Fitting a nanobody to a charged and hydrophobic site on a DUF3291 protein

A surface that mixes charged and oily side chains poses a chemical problem: a binder must cover the nonpolar patches without stranding the charges away from water or a partner. The target here, a DUF3291 domain-containing protein from Actinomycetes, presented such a surface across its helices and a neighboring strand. A series of nanobody variants was ranked against it. All structures and binding effects described here were predicted by computation, and none was measured in a laboratory.

Target sequence: MVVMASRFQLGRWRDVIPFLLAALQIRRQMLRSPGVVGVSLIAKPFAKTFYTLSAWNDRDALDSAVAQQPHLDVMTRFRTRTKGSVFVFWPLGGTHLPPRWDDARSRLDEEARRATPRSRSR

Starting nanobody: QVQLVESGGGMVQPGGSLRLSCAASGFTFSNHSMSWVRRAPGKGPEWVSTIRSDGSHTDYADSVKGRFTISRDNAKNTLYLQMNSLKPEDTALYYCAKPYYSKLEFGFYWGQGTQVTVSS

In silico complex, binder last:
Amino acid sequence: MVVMASRFQLGRWRDVIPFLLAALQIRRQMLRSPGVVGVSLIAKPFAKTFYTLSAWNDRDALDSAVAQQPHLDVMTRFRTRTKGSVFVFWPLGGTHLPPRWDDARSRLDEEARRATPRSRSR
Amino acid sequence: QVQLVESGGGMVQPGGSLRLSCAASGFTFSNHSMSWVRRAPGKGPEWVSTIRSDGSHTDYADSVKGRFTISRDNAKNTLYLQMNSLKPEDTALYYCAKPYYSKLEFGFYWGQGTQVTVSS
């Protein structure tokens, strides 16, 4: 079983409400996708920041779902409108379900720190 | 470097058939799910079909179920879309697609696409 967590930051305030509405539609899509175990969303509109947490039977199931709508359309439309994104993946045994948000956030923060000379290289 | 090259498009009358191909290189094709996506004039991308890495599961948009068949040949690194009973509303630029994730980036690899035009 594989868990994916992500963090997206938007650059413009005018994109916050449209992205929130789109993220809710993506959550519905993902919950109907073959091989999903669970999907959660945390929105922080005043920080222009959105978090996702999902669990999948395998990576192949996740990759299949992200190509479908509305995820495809949303990612195409918002690709140039994000300030940055962070993705982390880890295996999880069935005895450790559900994945914890505090663990996911910690993994995202760690990954952002390791990946970021880019904020200084802009 | 990932490359995807679509081919097999053309003009066809309603009710006709076409077979699209996608040649893949730059990654281990047999390890990844692949999708067909289409873009009609003036519209955003529309998912058509997905096939699991080993071919064990396929899925289709409702608009093409029963008419289109996705398949793959992992020995040839090639993805296929057999399109039967074509309708004018199937007119679009067809792409094969692979998602990618890096630690700071999400996106899709696409080819240039192959045009399918269905008209009388």

Residues were numbered sequentially along each chain, without an antibody numbering scheme. Each trial mutated the current lead, initially the starting nanobody.

When p.Tyr101Trp was modeled in the binder's CDR3 loop, the complex was greatly stabilized. Tyrosine had rested against target Arg59, Phe87 and Phe89. Tryptophan left Arg59, kept both phenylalanines, reached target Met4, Leu62 and Val66, and hydrogen-bonded to Asp63. Its larger ring probably filled the hydrophobic patch better while offering a donor to the acid nearby. Elsewhere, binder Asp59 gained a hydrogen bond to target Gln68, and some framework contacts lapsed. This variant became the current lead.

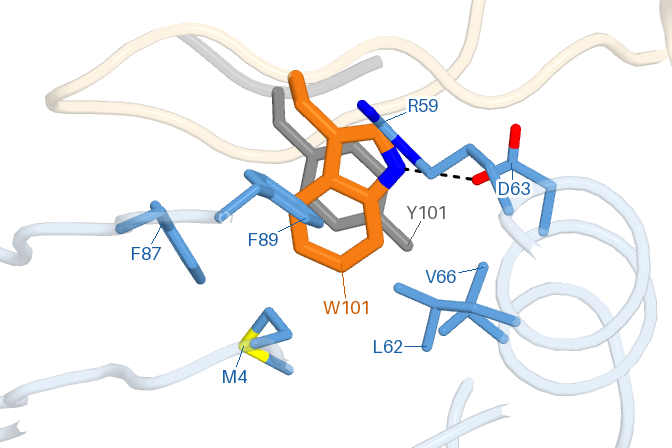
The p.Tyr101Trp site, with the old side chain gray, the new one orange, and target Met4, Arg59, Leu62, Asp63, Val66, Phe87 and Phe89 blue. Only one of the repeated predictions is pictured each time, with dashes for its possible hydrogen bonds; only those that persist from model to model count as bonds in the text.

Given p.Ser102Ile in CDR3, predicted binding dropped sharply. Serine had only grazed target Phe87, and the variant could not be placed reliably on the target. So faint a contact did not explain the loss, although a bulkier, nonpolar residue may have disturbed the loop. Serine stayed.

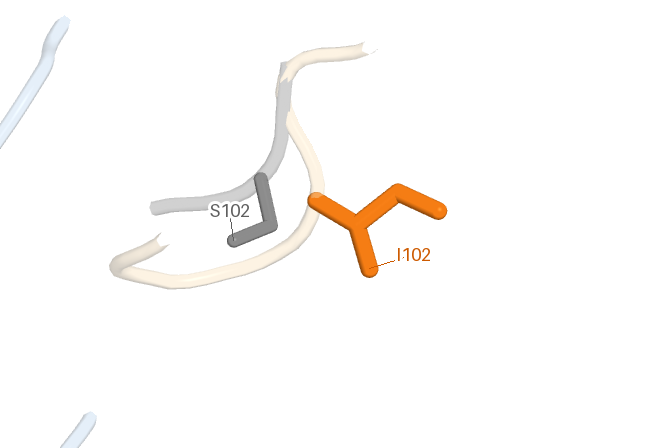
The p.Ser102Ile site, with no target residue near enough to draw.

The p.Phe106Met variant's modeled affinity seemed higher than the current lead's. In CDR3, phenylalanine had touched target Val66, His71, Met75 and Phe87. Methionine kept all but His71, along with the backbone hydrogen bond to target Arg79, while binder Pro99 lost touch with target Val66. No added contact explained the gain, but a flexible chain may have fitted with less strain. The mutation was carried forward.

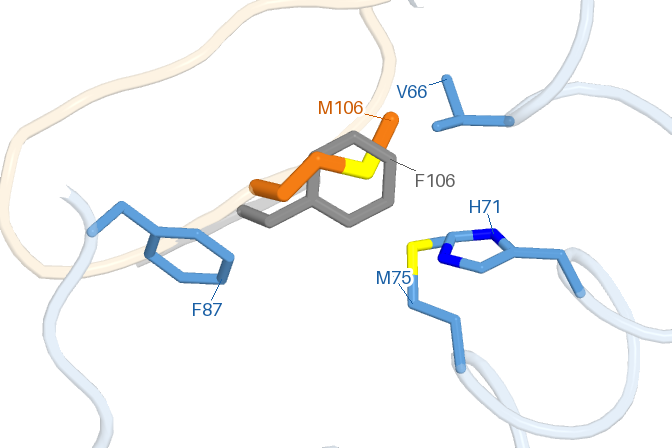
The p.Phe106Met site with target Val66, His71, Met75 and Phe87.

After p.Phe108Trp, the binder showed a large loss in predicted affinity. This CDR3 phenylalanine had lain against target Val66, Ala67, Leu72 and Met75. Tryptophan lost Val66, although binder Pro99 regained it. The larger ring probably matched this helical surface poorly, and it was set aside.

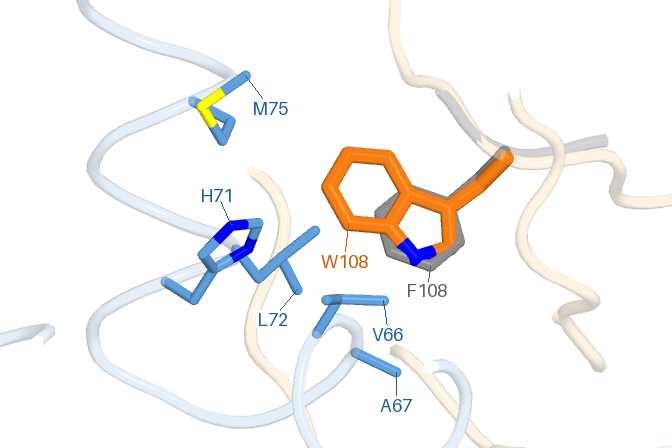
The p.Phe108Trp site with target Val66, Ala67, His71, Leu72 and Met75.

Carrying p.Pro99Tyr, the binder was severely impaired in modeled binding. Proline, near the start of CDR3, had sat against target Asp63, whereas the variant had no dependable bound structure. Tyrosine may have crowded the helix or removed a useful backbone constraint. Proline was retained.

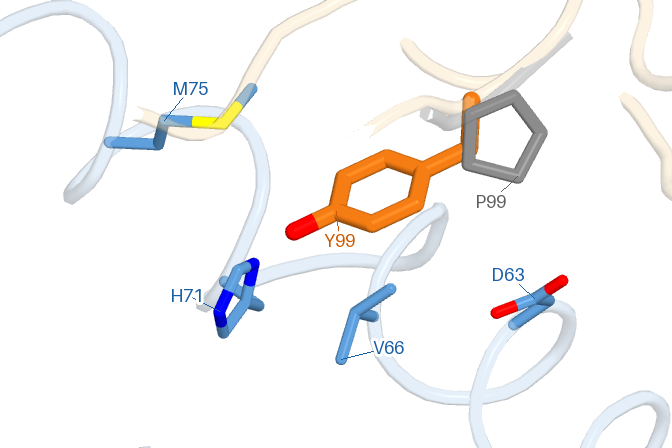
The p.Pro99Tyr site with target Asp63, Val66, His71 and Met75.

The mutation p.Phe108Val was predicted to be a major setback and was dropped. No convincing complex emerged. Valine was hydrophobic too, but probably too short to span the target surface from Val66 and Ala67 to Leu72 and Met75 as phenylalanine had.

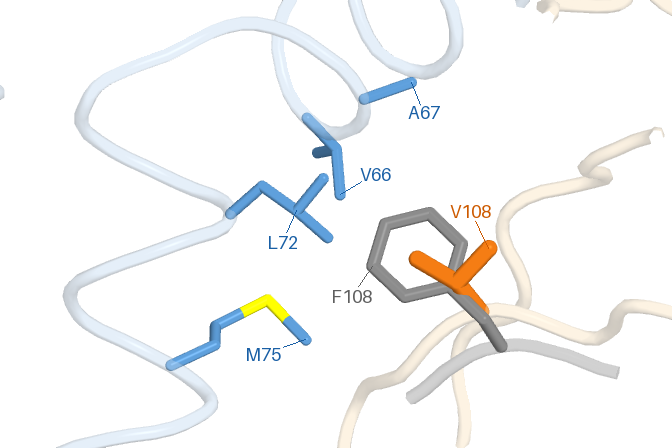
The p.Phe108Val site with target Val66, Ala67, Leu72 and Met75.

When p.Arg52Ser was modeled in CDR2, the complex was strongly destabilized. Arginine had formed salt bridges with target Asp58 and Asp60 and leaned on Ala61. With serine, the binder's placement became uncertain, plausibly because a short, neutral side chain could not pair with those acids. The current lead stood.

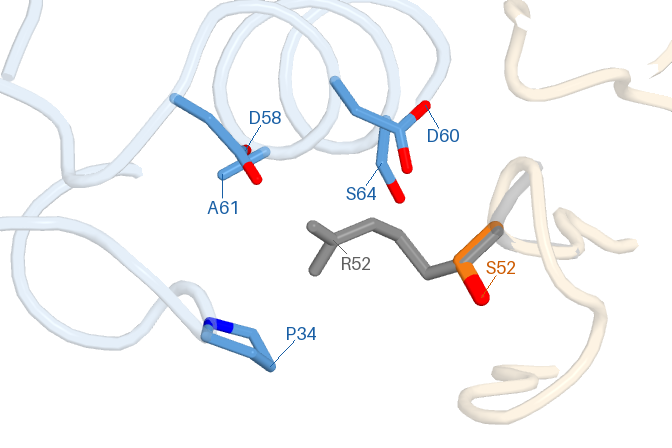
The p.Arg52Ser variant laid onto the earlier design's pose, with target Pro34, Asp58, Asp60, Ala61 and Ser64.

Given p.Ser102Thr, computed binding rose. Like serine, threonine merely brushed target Phe87, but binder Pro99 recovered its contact with target Val66. The benefit may have been indirect, with a small, branched residue steadying the loop while keeping the hydroxyl that isoleucine lacked. This variant became the current lead.

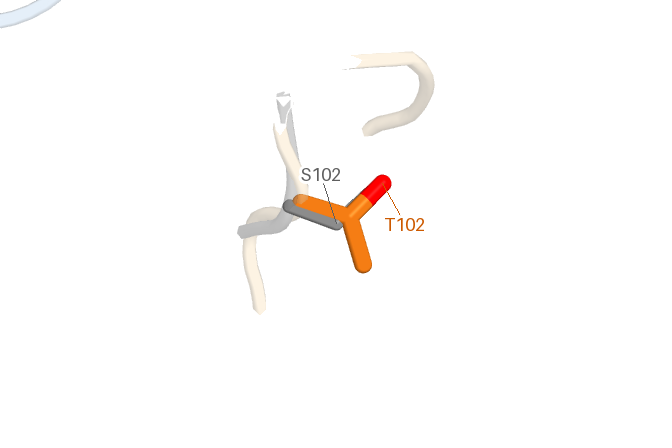
The p.Ser102Thr site, with no target residue near enough to draw.

The p.Ser33Glu variant's predicted affinity appeared far lower than the current lead's. In CDR1, serine had hydrogen-bonded to both the side chain and backbone of target Asp60 and nestled against Ser64. Glutamate yielded no trustworthy arrangement, probably because it brought extra length and negative charge beside an acid. It was not kept.

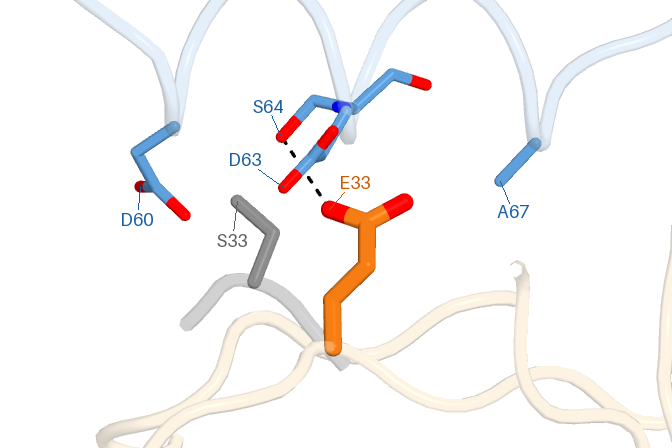
The p.Ser33Glu site with target Asp60, Asp63, Ser64 and Ala67.

After p.Lys103Arg, the binder showed rough parity in computed affinity with the current lead. Either CDR3 residue formed a salt bridge with target Glu111, shared a backbone hydrogen bond with Phe87, and lay near the like charge of Arg114. The two bases apparently did the same job, so lysine remained.

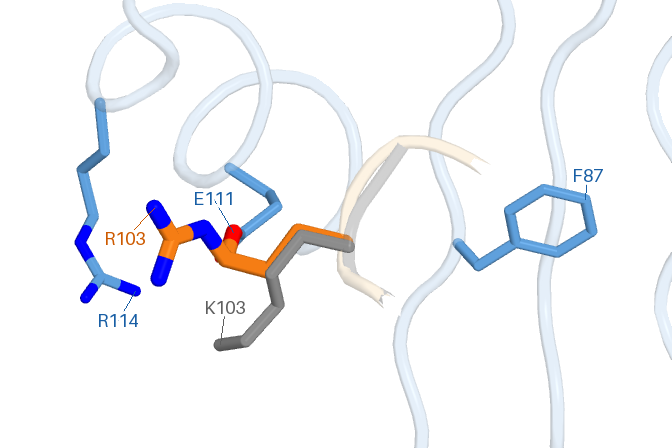
The p.Lys103Arg site with target Phe87, Glu111 and Arg114.

Carrying p.Ser33Asp, the binder was heavily impaired in predicted binding. Serine's hydrogen bonds to target Asp60 gave way to a complex too uncertain to interpret. Shortening the acid had not rescued it, consistent with repulsion from Asp60 or loss of the hydroxyl donor. The current lead was unchanged.

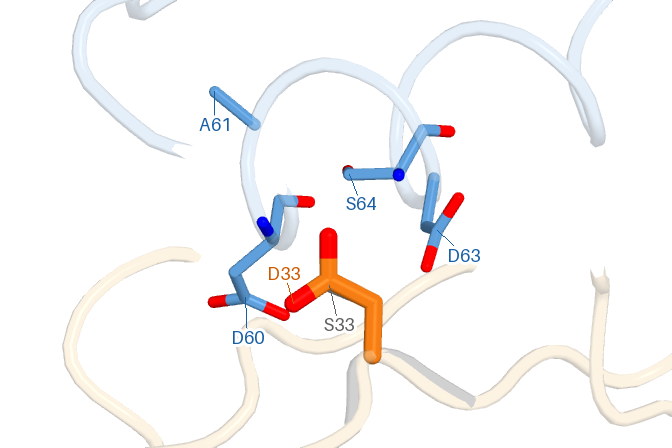
The p.Ser33Asp variant laid onto the earlier design's pose, with target Asp60, Ala61, Asp63 and Ser64.

In the models, p.Phe108Ile was a large setback. Of phenylalanine's target partners, isoleucine held only Met75. Binder Met106 picked up target His71 and Met75, but binder Trp47 lost target Ala67, and binder Asp59 lost target Gln68. With larger and smaller replacements both faring poorly, phenylalanine's shape seemed to matter, and it stayed.

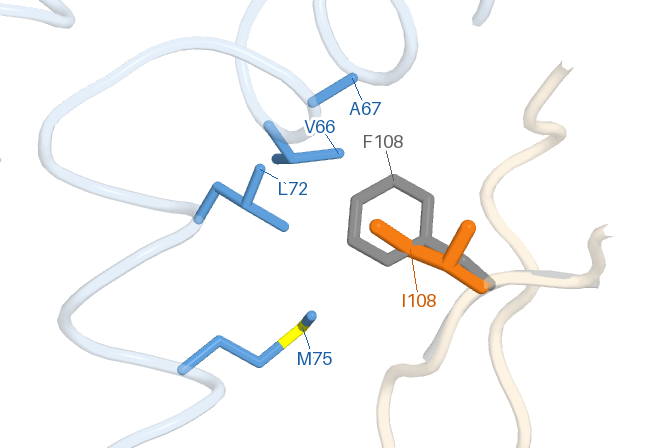
The p.Phe108Ile site with target Val66, Ala67, Leu72 and Met75.

When p.Ser33Gly was modeled, the complex was greatly destabilized. Glycine kept its backbone hydrogen bond to target Asp60 but lost serine's other bonds there and the contact with Ser64. Framework contacts shifted, and binder Asp59 parted from target Gln68. Because glycine added no charge, the result suggested that serine's hydroxyl itself was valuable. The mutation was discarded.

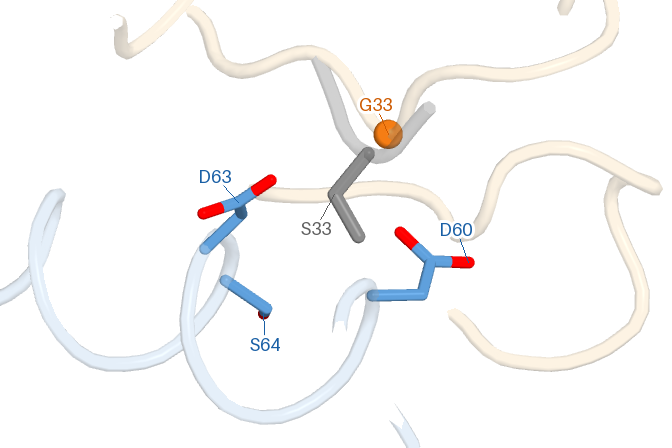
The p.Ser33Gly site with target Asp60, Asp63 and Ser64.

Given p.Thr50Leu in CDR2, expected binding dropped steeply. Threonine had fitted against target Ser64, while the leucine variant found no well-supported position. A longer, nonpolar side chain may have been hard to accommodate so close to the helix. Threonine was kept.

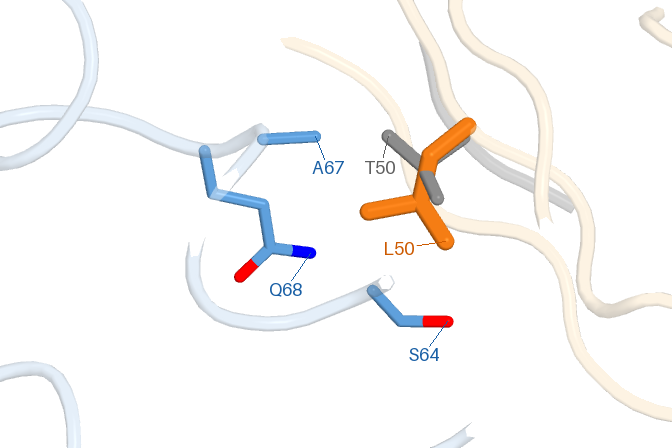
The p.Thr50Leu site with target Ser64, Ala67 and Gln68.

The p.Arg52His variant's computed affinity seemed lower than the current lead's. Histidine still touched target Asp60 and added a hydrogen bond to Ser64, but the salt bridges to Asp58 and Asp60 disappeared. Among other shifts, binder Asp54 came near the like charge of target Asp60. A shorter, mostly neutral ring probably replaced only part of arginine's contribution, and it was not adopted.

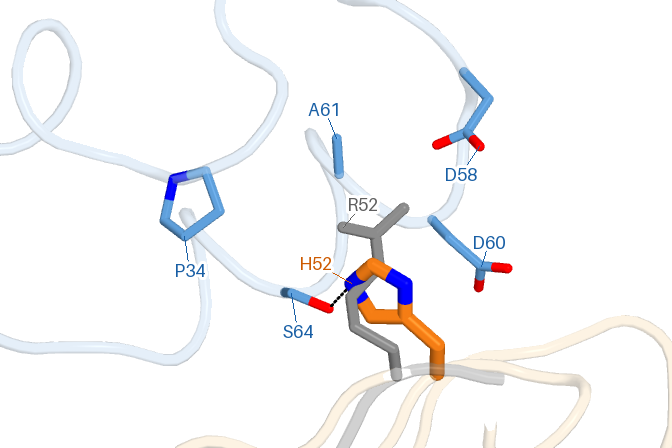
The p.Arg52His site with target Pro34, Asp58, Asp60, Ala61 and Ser64.

After p.Glu105Asp, the binder showed about the same predicted affinity. In the current lead, this CDR3 glutamate only skimmed target Ser85 and Phe87. Aspartate formed a salt bridge with target Arg79, as glutamate had in the starting design, and binder Lys103 no longer lay near target Arg114. These changes brought no clear benefit, perhaps because pairing charges costs them some hydration. Glutamate remained.

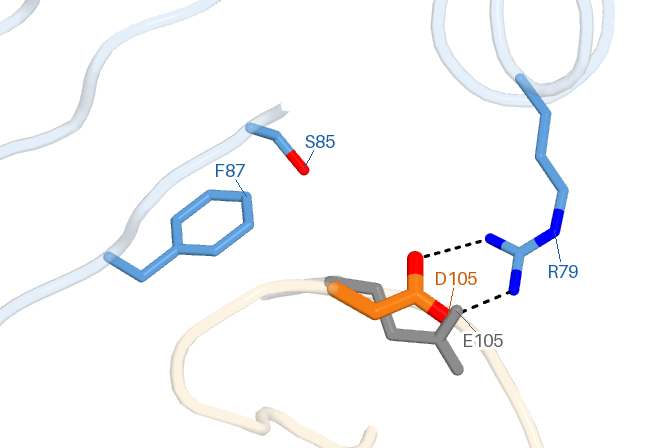
The p.Glu105Asp site with target Arg79, Ser85 and Phe87.

Carrying p.Met106Tyr, the binder was greatly impaired in modeled binding. Methionine had contacted target Val66 and Phe87 in the current lead, whereas tyrosine left the binding geometry unresolved. Since phenylalanine had been accommodated here, the added hydroxyl may have lacked room or a polar partner. Methionine stayed.

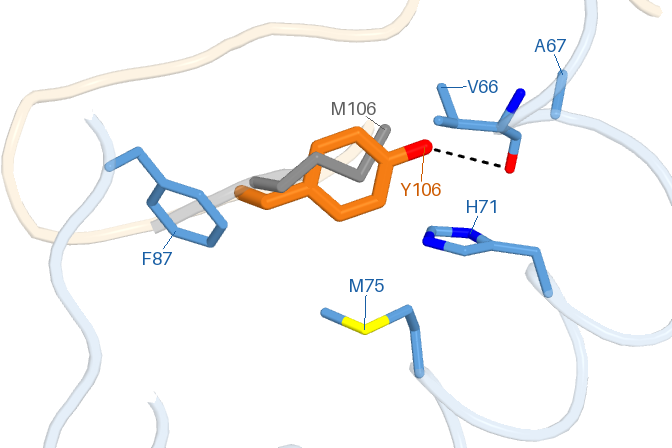
The p.Met106Tyr site with target Val66, Ala67, His71, Met75 and Phe87.

The best design in the series was p.Tyr101Trp + p.Ser102Thr + p.Phe106Met. It ranked far above the start in predicted binding, and its interface was modeled with confidence.

Final sequence: QVQLVESGGGMVQPGGSLRLSCAASGFTFSNHSMSWVRRAPGKGPEWVSTIRSDGSHTDYADSVKGRFTISRDNAKNTLYLQMNSLKPEDTALYYCAKPYWTKLEMGFYWGQGTQVTVSS

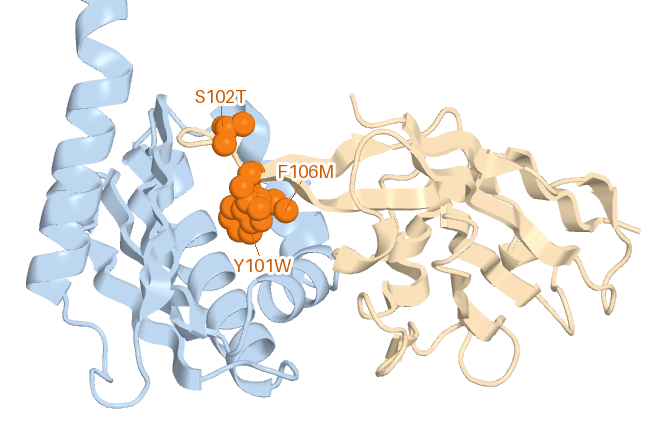
The whole final complex, with the target pale blue, the binder pale orange, and the side chains that differ from the start as orange spheres.

Against the target's acidic patch at Asp58 and Asp60, the predictions favored a small hydroxyl donor at binder position 33 and a long, positive arginine at 52, with threonine preferred over leucine at 50. Against the hydrophobic surface around target Val66, Leu72 and Phe87, they favored a broad tryptophan at binder position 101, a flexible methionine at 106 and phenylalanine at 108, supported by Pro99 and Thr102. Binder positions 103 and 105 tolerated swaps that preserved charge. The predictions argued against acids or glycine at 33, losing the charge at 52, tyrosine at 99 or 106, isoleucine at 102, and either enlarging or removing the ring at 108.